# Fitting a nanobody to a DksA/TraR zinc finger protein

The target is a DksA/TraR C4-type zinc finger domain-containing protein from Nocardioides, possibly a single domain of it. The site considered here combines helical surfaces with loops near the C-terminus.

Target sequence: MRVSHQLDQQSPDHSTDHFADLLAEAEQTRRNQLAGLPPDTSLVSAAHRASVTRILNSILAAQARLNAGTYGLCDDCKHEIDNRSLRARPWTTLCDPCIRR

Starting nanobody: QVQLQESGGGLVQAGGSLRLSCAASGTIYRIDEMGWYRQAPGKEREFVATIDYGRTADYADSVKGRFTISRDNAKNTVYLQMNSLKPEDTAVYYCAVFVDYGAFSPSENFYWGQGTQVTVSS

A model of the two together, with the target as the first chain:
């Protein structure tokens, strides 16, 4: 479930609204990329389209996690994902230590 | 711009193994997906394997159980371990990457390497 902007604060607690905005922007960017790609007539175009599609699906899944209240948990260690990783790639499912292993 | 350099190809007998490497360099913040594709003589380029930044991999059915893709995110390098090689695996193998800068990304590019020859003899 998305957290709406209800407080006039500069605290880290507004990070959830920030991630919802980042995910929405990332979603729109990927949808624009797909609309601008040429028809799927070669392996090169198909590979590019497939990669963008996989990223879009990851973004949509992250939005679902926000809505369900499970966003920001690392799939490997089950701890909270560091904010630096989430700001850089808000659809990430792994914290920085687990990515680096 | 991103440059890709494959290495590790060569000639090997059927049943043998090879390990391909592909190093990405240039203006890179993060590479979201890295992958391997191949093109046999007279055939179209086909998918072999991909791995995302979180190391979730996907494989073509023809290589499952024999090939393993992995990546080193600190070095921006992708690997393909090829075991139990068959003459049908003979091809030029191409590395490809999809660069994604997340929320800062204006537009993403998909980059291809120049390829490395793998030849599997009977």

All structures and outcomes are computed, and none has been confirmed by experiment. Residues are numbered sequentially along each chain, without an antibody numbering scheme. Mutations are always in the binder, and each trial is compared with the template, the best design so far. The starting template has no reliably predicted binding position.

## Trial 1: Y53F

What does removing a hydroxyl from CDR2 do?

Result: The predicted effect is neutral. With either ring, the model cannot place the nanobody confidently.

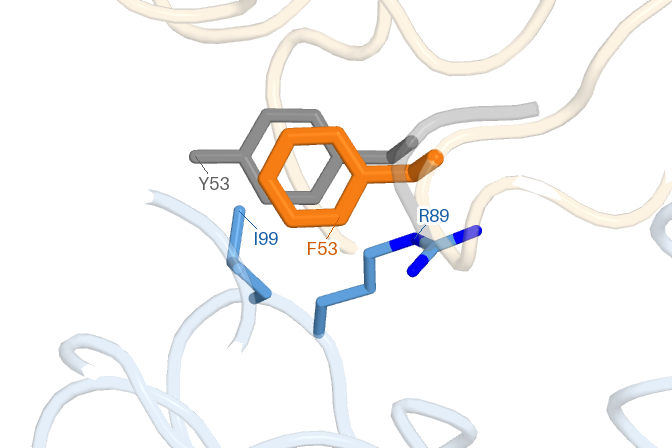
Y53F near target Arg89 and Ile99, with the old side chain gray, the new one orange and target residues blue. These views use one predicted model apiece and draw its polar contacts as dashes; only those that persist from model to model count as bonds in the text.

## Trial 2: F110Y

What does adding a hydroxyl to CDR3 do?

Result: The variant performs like the template in silico. Its placement remains uncertain, so there are no dependable contacts to compare.

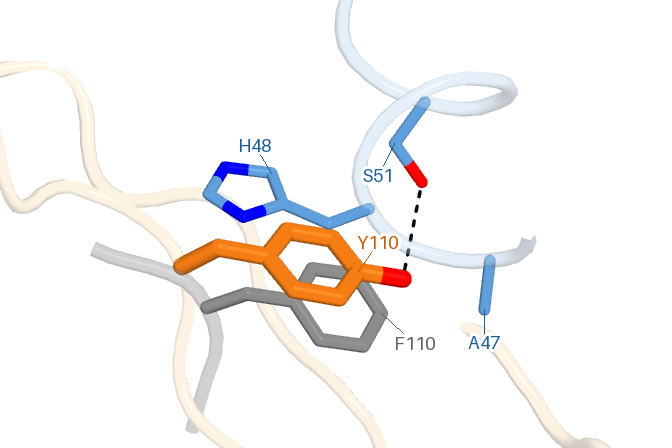
F110Y with target Ala47, His48 and Ser51.

## Trial 3: R30H + T50S + S105P

How does a mutation in each CDR affect the design?

Result: Binding is about as likely as before, by the model. No clear binding mode emerges, and the starting template stays.

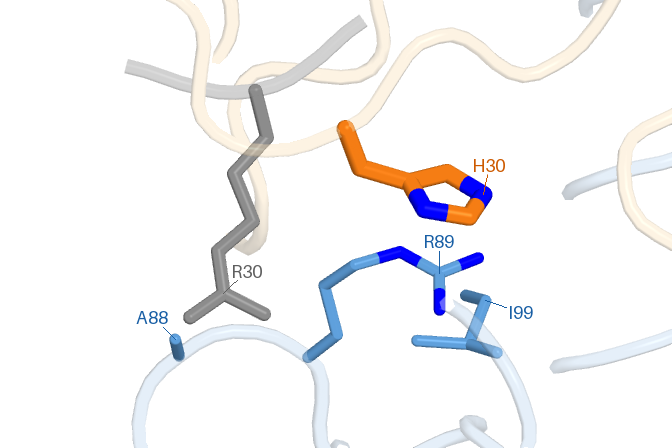
R30H with target Ala88, Arg89 and Ile99.

## Trial 4: R30I

What happens when isoleucine replaces this CDR1 arginine?

Result: The mutation is predicted to strengthen binding and enters the template. The nanobody now settles into a defined position, with its Ile30 against target Arg89. Isoleucine may avoid charge repulsion while covering the hydrocarbon stem of that arginine. Histidine brought no gain in trial 3, albeit alongside other mutations, so removing the charge may not be enough.

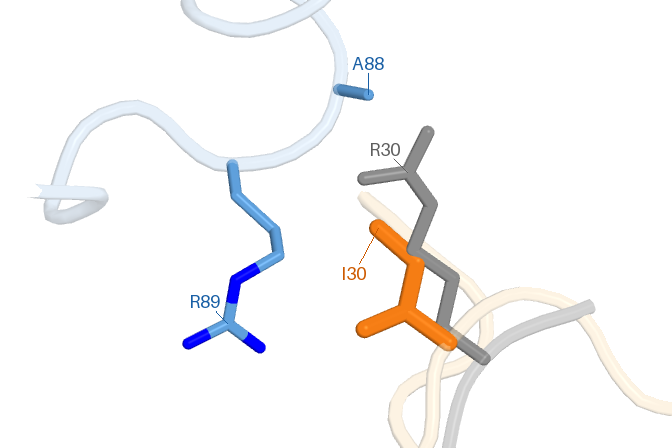
R30I with target Ala88 and Arg89.

## Trial 5: G102Y

How does an aromatic ring fare in place of this CDR3 glycine?

Result: Predicted binding is essentially unchanged. Binder Gly102 only grazes target Ala88, and tyrosine finds no lasting partner. Elsewhere, binder Asn109 gains a hydrogen bond to target His48, while binder Asp100 leaves target Trp91.

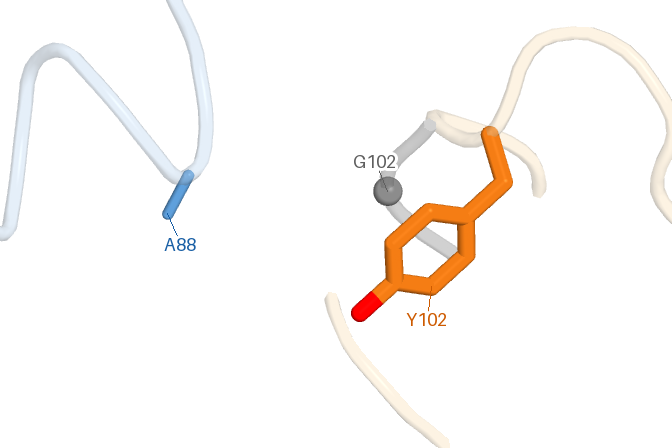
G102Y with target Ala88.

## Trial 6: F98H

What follows from a smaller, polar ring in CDR3?

Result: The predicted effect is neutral. Binder Phe98 rests against target Arg30, His48, Ser51, Val52 and Ile55. Histidine keeps the Ser51, Val52 and Ile55 contacts and hydrogen-bonds to Ser51, perhaps offsetting the lost packing. The template keeps phenylalanine.

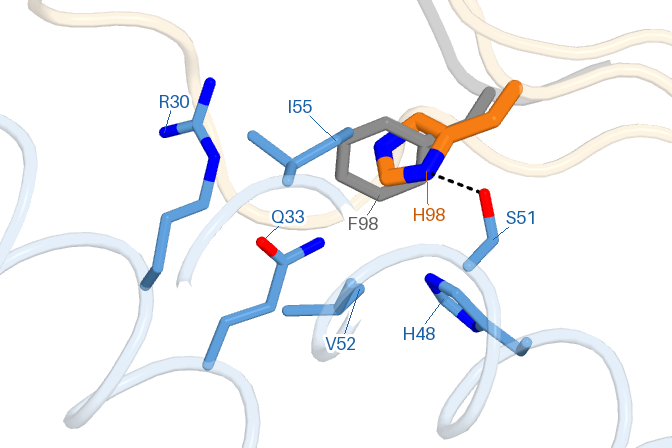
F98H with target Arg30, His48, Ser51, Val52 and Ile55.

## Trial 7: Y53F + R55Y + F110E

What do these CDR2 and CDR3 mutations do together?

Result: They are predicted to weaken binding greatly, and the model no longer places the nanobody reliably. In the template, binder Tyr53 lies against target Arg89 and Ile99. Binder Arg55 hydrogen-bonds to the backbone of target Cys98, Ile99 and Arg101, while binder Phe110 covers target Ala47, His48 and Ser51. Losing arginine's hydrogen-bond donors or putting a charge on that helical patch could each be costly, but the trial cannot separate the mutations.

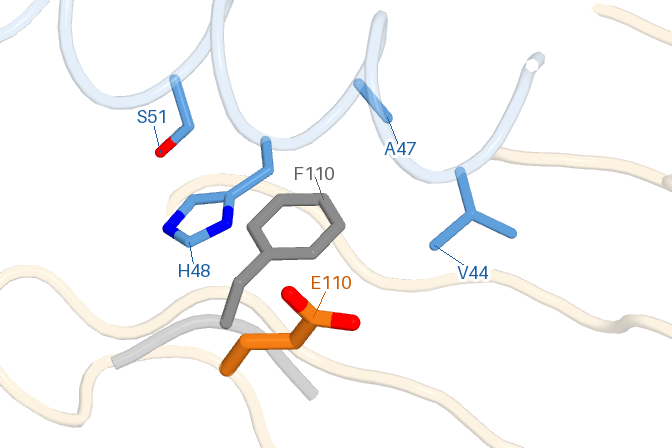
F110E with target Val44, Ala47, His48 and Ser51.

## Trial 8: E33D

Does the length of this CDR1 acid matter?

Result: The variant matches the template in silico and is not adopted. Aspartate loses glutamate's packing on target Arg54 but preserves the salt bridge to it and the hydrogen bond to target Ser51. Either length seems to reach.

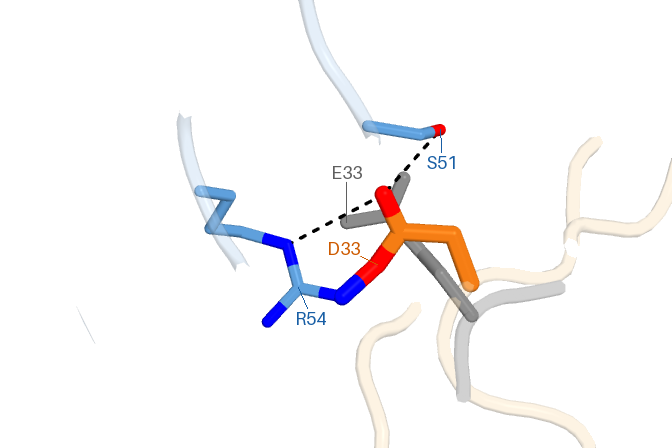
E33D with target Ser51 and Arg54.

## Trial 9: D100M

What happens when methionine replaces an acid in CDR3?

Result: The predicted effect is strongly positive, and the template takes Met100. Binder Asp100 forms a salt bridge with target Arg30 and touches target Trp91. Methionine gives up the bridge but nestles against target Arg30, Ile55 and Trp91, suggesting that this spot prefers a flexible hydrophobic chain to a charge. Nearby, binder Ala103 gains a backbone hydrogen bond to target Arg30 and packing on Trp91, and binder Phe104 reaches target Leu22.

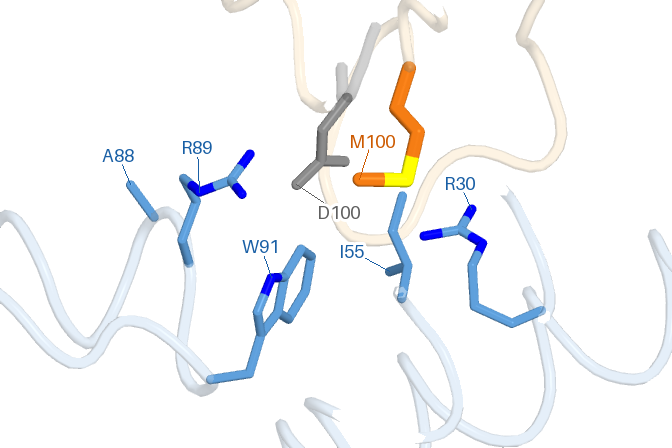
D100M with target Arg30, Ile55 and Trp91.

## Trial 10: E108D

Does the length of this CDR3 acid matter?

Result: The mutation is predicted to boost binding and is carried forward. Binder Glu108 leans on target Gln33 and hydrogen-bonds to target His48. Aspartate hydrogen-bonds to both and packs against His48, so the shorter chain probably positions its carboxylate better.

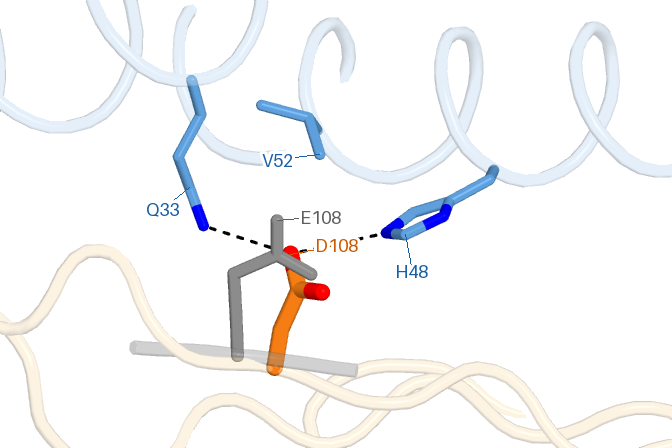
E108D with target Gln33 and His48.

## Trial 11: Y101P

What does a proline do at this point in CDR3?

Result: Binding is no more or less likely, by the model, and the template stands. Neither residue holds a contact with the target. Gains elsewhere, including a backbone hydrogen bond from binder Met100 to target Arg89, come with losses, including the one from binder Pro106 to target Gln33.

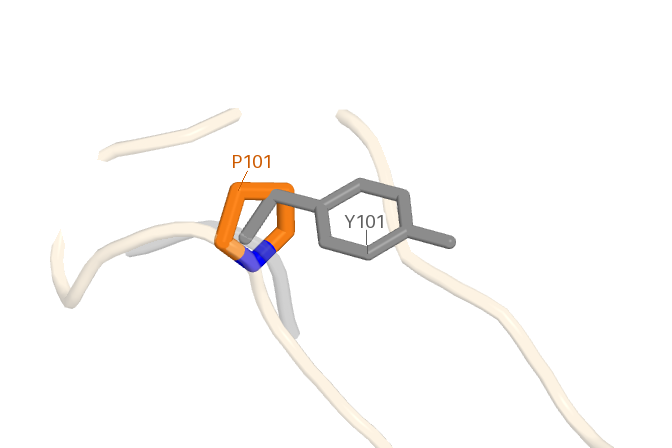
Close-up of Y101P, with no target residue near enough to draw.

## Trial 12: S105T

What difference does an extra methyl group in CDR3 make?

Result: The variant underperforms by a wide margin in silico. Binder Ser105 makes a backbone hydrogen bond to target Arg30, whereas threonine only brushes Thr29 and Arg30. Despite some new contacts, binder Met100, Pro106 and Asp108 lose interactions with target Arg30, Gln33 and His48, respectively. The branched side chain may unsettle the loop as it is built in this template.

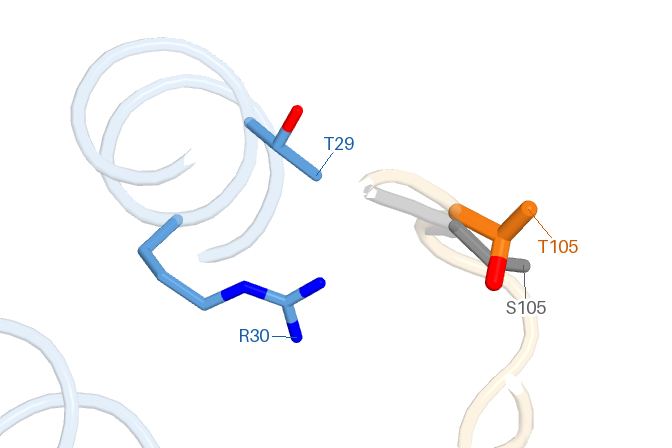
S105T with target Thr29 and Arg30.

## Trial 13: A103K

How does a long, positive side chain fare here in CDR3?

Result: The predicted effect is neutral, and alanine stays. Lysine loses alanine's contacts with target Arg30 and Trp91, merely skimming Arg87 and Ala88. New contacts from binder Asp32 to target Ile55 and Trp91 may compensate.

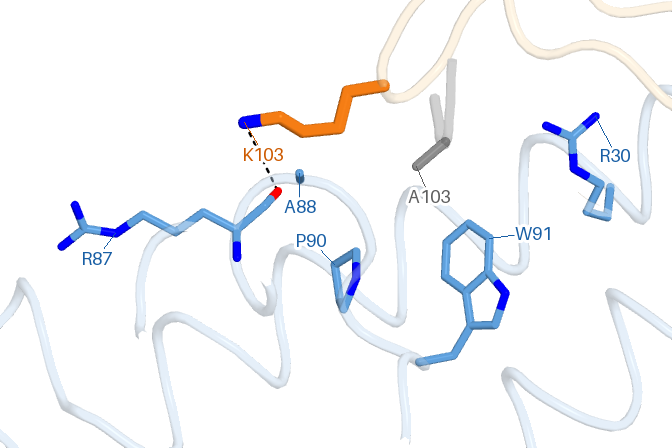
A103K with target Arg30, Arg87, Ala88 and Trp91.

## Trial 14: D58E

What does lengthening this CDR2 acid do?

Result: Predicted binding holds level, so the template is unchanged. Binder Asp58 hardly reaches target Arg54, while glutamate forms a salt bridge with it. Binder Arg55 also comes close to the like-charged target Arg101, possibly cancelling the benefit.

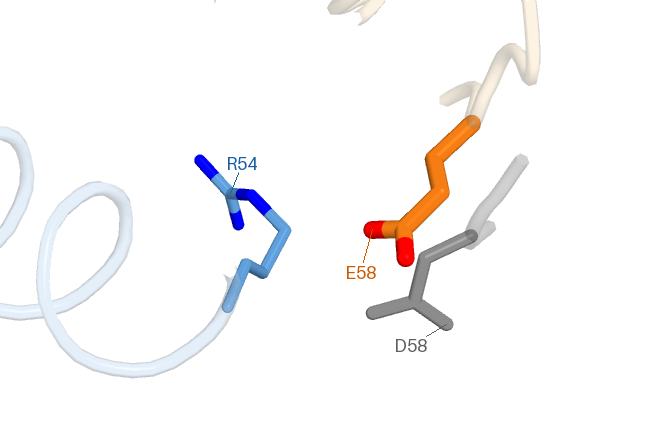
D58E with target Arg54.

## Trial 15: G102E

How does an acid fare in place of the CDR3 glycine?

Result: The mutation is predicted to diminish binding. Both residues only graze target Arg30, and no salt bridge forms. Binder Pro106 loses its backbone hydrogen bond to target Gln33, and binder Arg55 nears target Arg101. Since tyrosine was tolerated on an earlier template, charge seems a likelier cause than size.

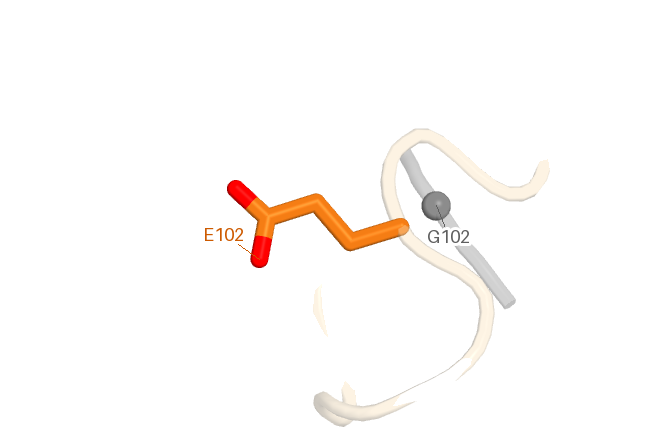
Close-up of G102E, with no target residue near enough to draw.

## Trial 16: Y101P + S105T + P106L

What do these CDR3 mutations do in combination?

Result: The variant outperforms the template in silico and replaces it. Binder Leu106 trades proline's backbone hydrogen bond to target Gln33 for packing along Thr29, Asn32 and Gln33. Binder Thr105 now preserves the backbone hydrogen bond to target Arg30. Binder Pro101 just touches target Arg89, to which binder Met100 gains a backbone hydrogen bond.

Alone, Y101P is neutral and S105T strongly negative in the predictions. Replacing the rigid Pro106 may let the loop accommodate threonine, but P106L is never tested by itself, so the gain belongs to the combination.

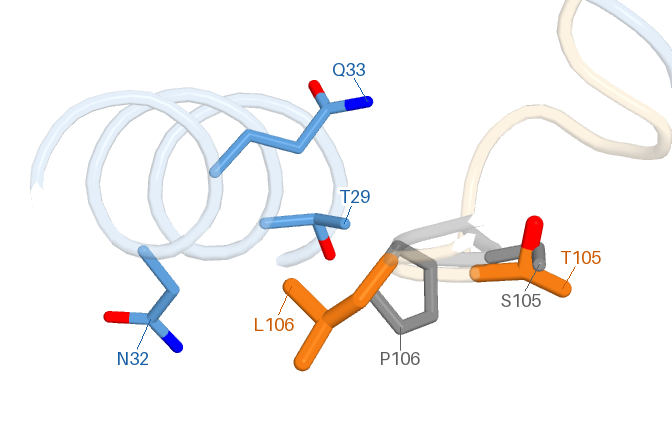
P106L and S105T with target Thr29, Asn32 and Gln33.

## Trial 17: D58S + P101Y + G102E

What happens when a CDR2 serine accompanies these CDR3 mutations?

Result: The variant is less likely to bind, by the model. Binder Ser58, like aspartate, scarcely meets target Arg54, and binder positions 101 and 102 lose their light touch on target Arg89. Binder Leu106 and Asp108 also lose packing on target Asn32 and His48, respectively. The outcome agrees with trial 15, though G102E is not isolated here.

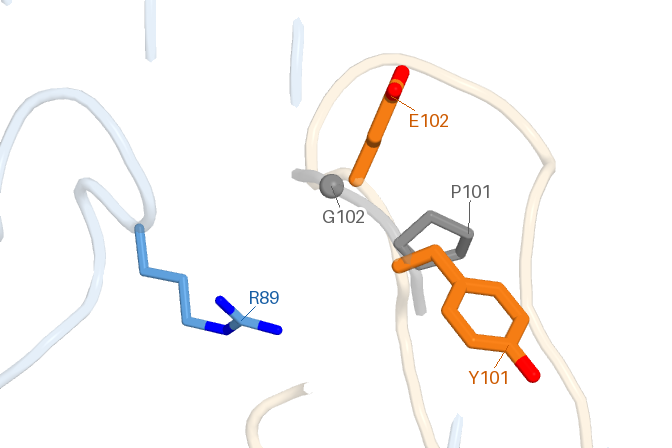
G102E and P101Y with target Arg89.

## The final design

The best design comes from trial 16 and carries R30I + D100M + Y101P + S105T + P106L + E108D. It far outperforms the start in silico, with a confidently predicted interface.

Final sequence: QVQLQESGGGLVQAGGSLRLSCAASGTIYIIDEMGWYRQAPGKEREFVATIDYGRTADYADSVKGRFTISRDNAKNTVYLQMNSLKPEDTAVYYCAVFVMPGAFTLSDNFYWGQGTQVTVSS

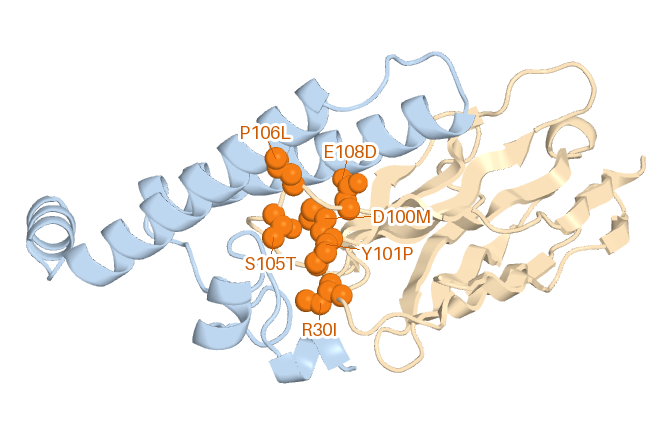
The final complex, with the target pale blue, the binder pale orange and side chains that differ from the start as orange spheres.

## What this target wants

The predictions favor hydrophobic side chains at binder position 30, against target Arg89, and at position 100, among target Arg30, Ile55 and Trp91. Binder Phe98, Phe104, Leu106, Phe110 and Trp112 cover the target's helices, although histidine is tolerated at 98.

For polar contacts, the model favors a short acid at binder position 108, facing target Gln33 and His48, and accepts either acid at 33, facing target Ser51 and Arg54. Binder Asp32 pairs with target Arg89, and binder Arg55 pairs with target Asp76 while gripping the C-terminal backbone. The CDR3 backbone at 103 and 105 holds target Arg30.

The predictions argue against restoring binder Arg30 or Asp100, placing glutamate at 102, introducing Thr105 without its accompanying loop mutations, or replacing Tyr53, Arg55 and Phe110 together as in trial 7.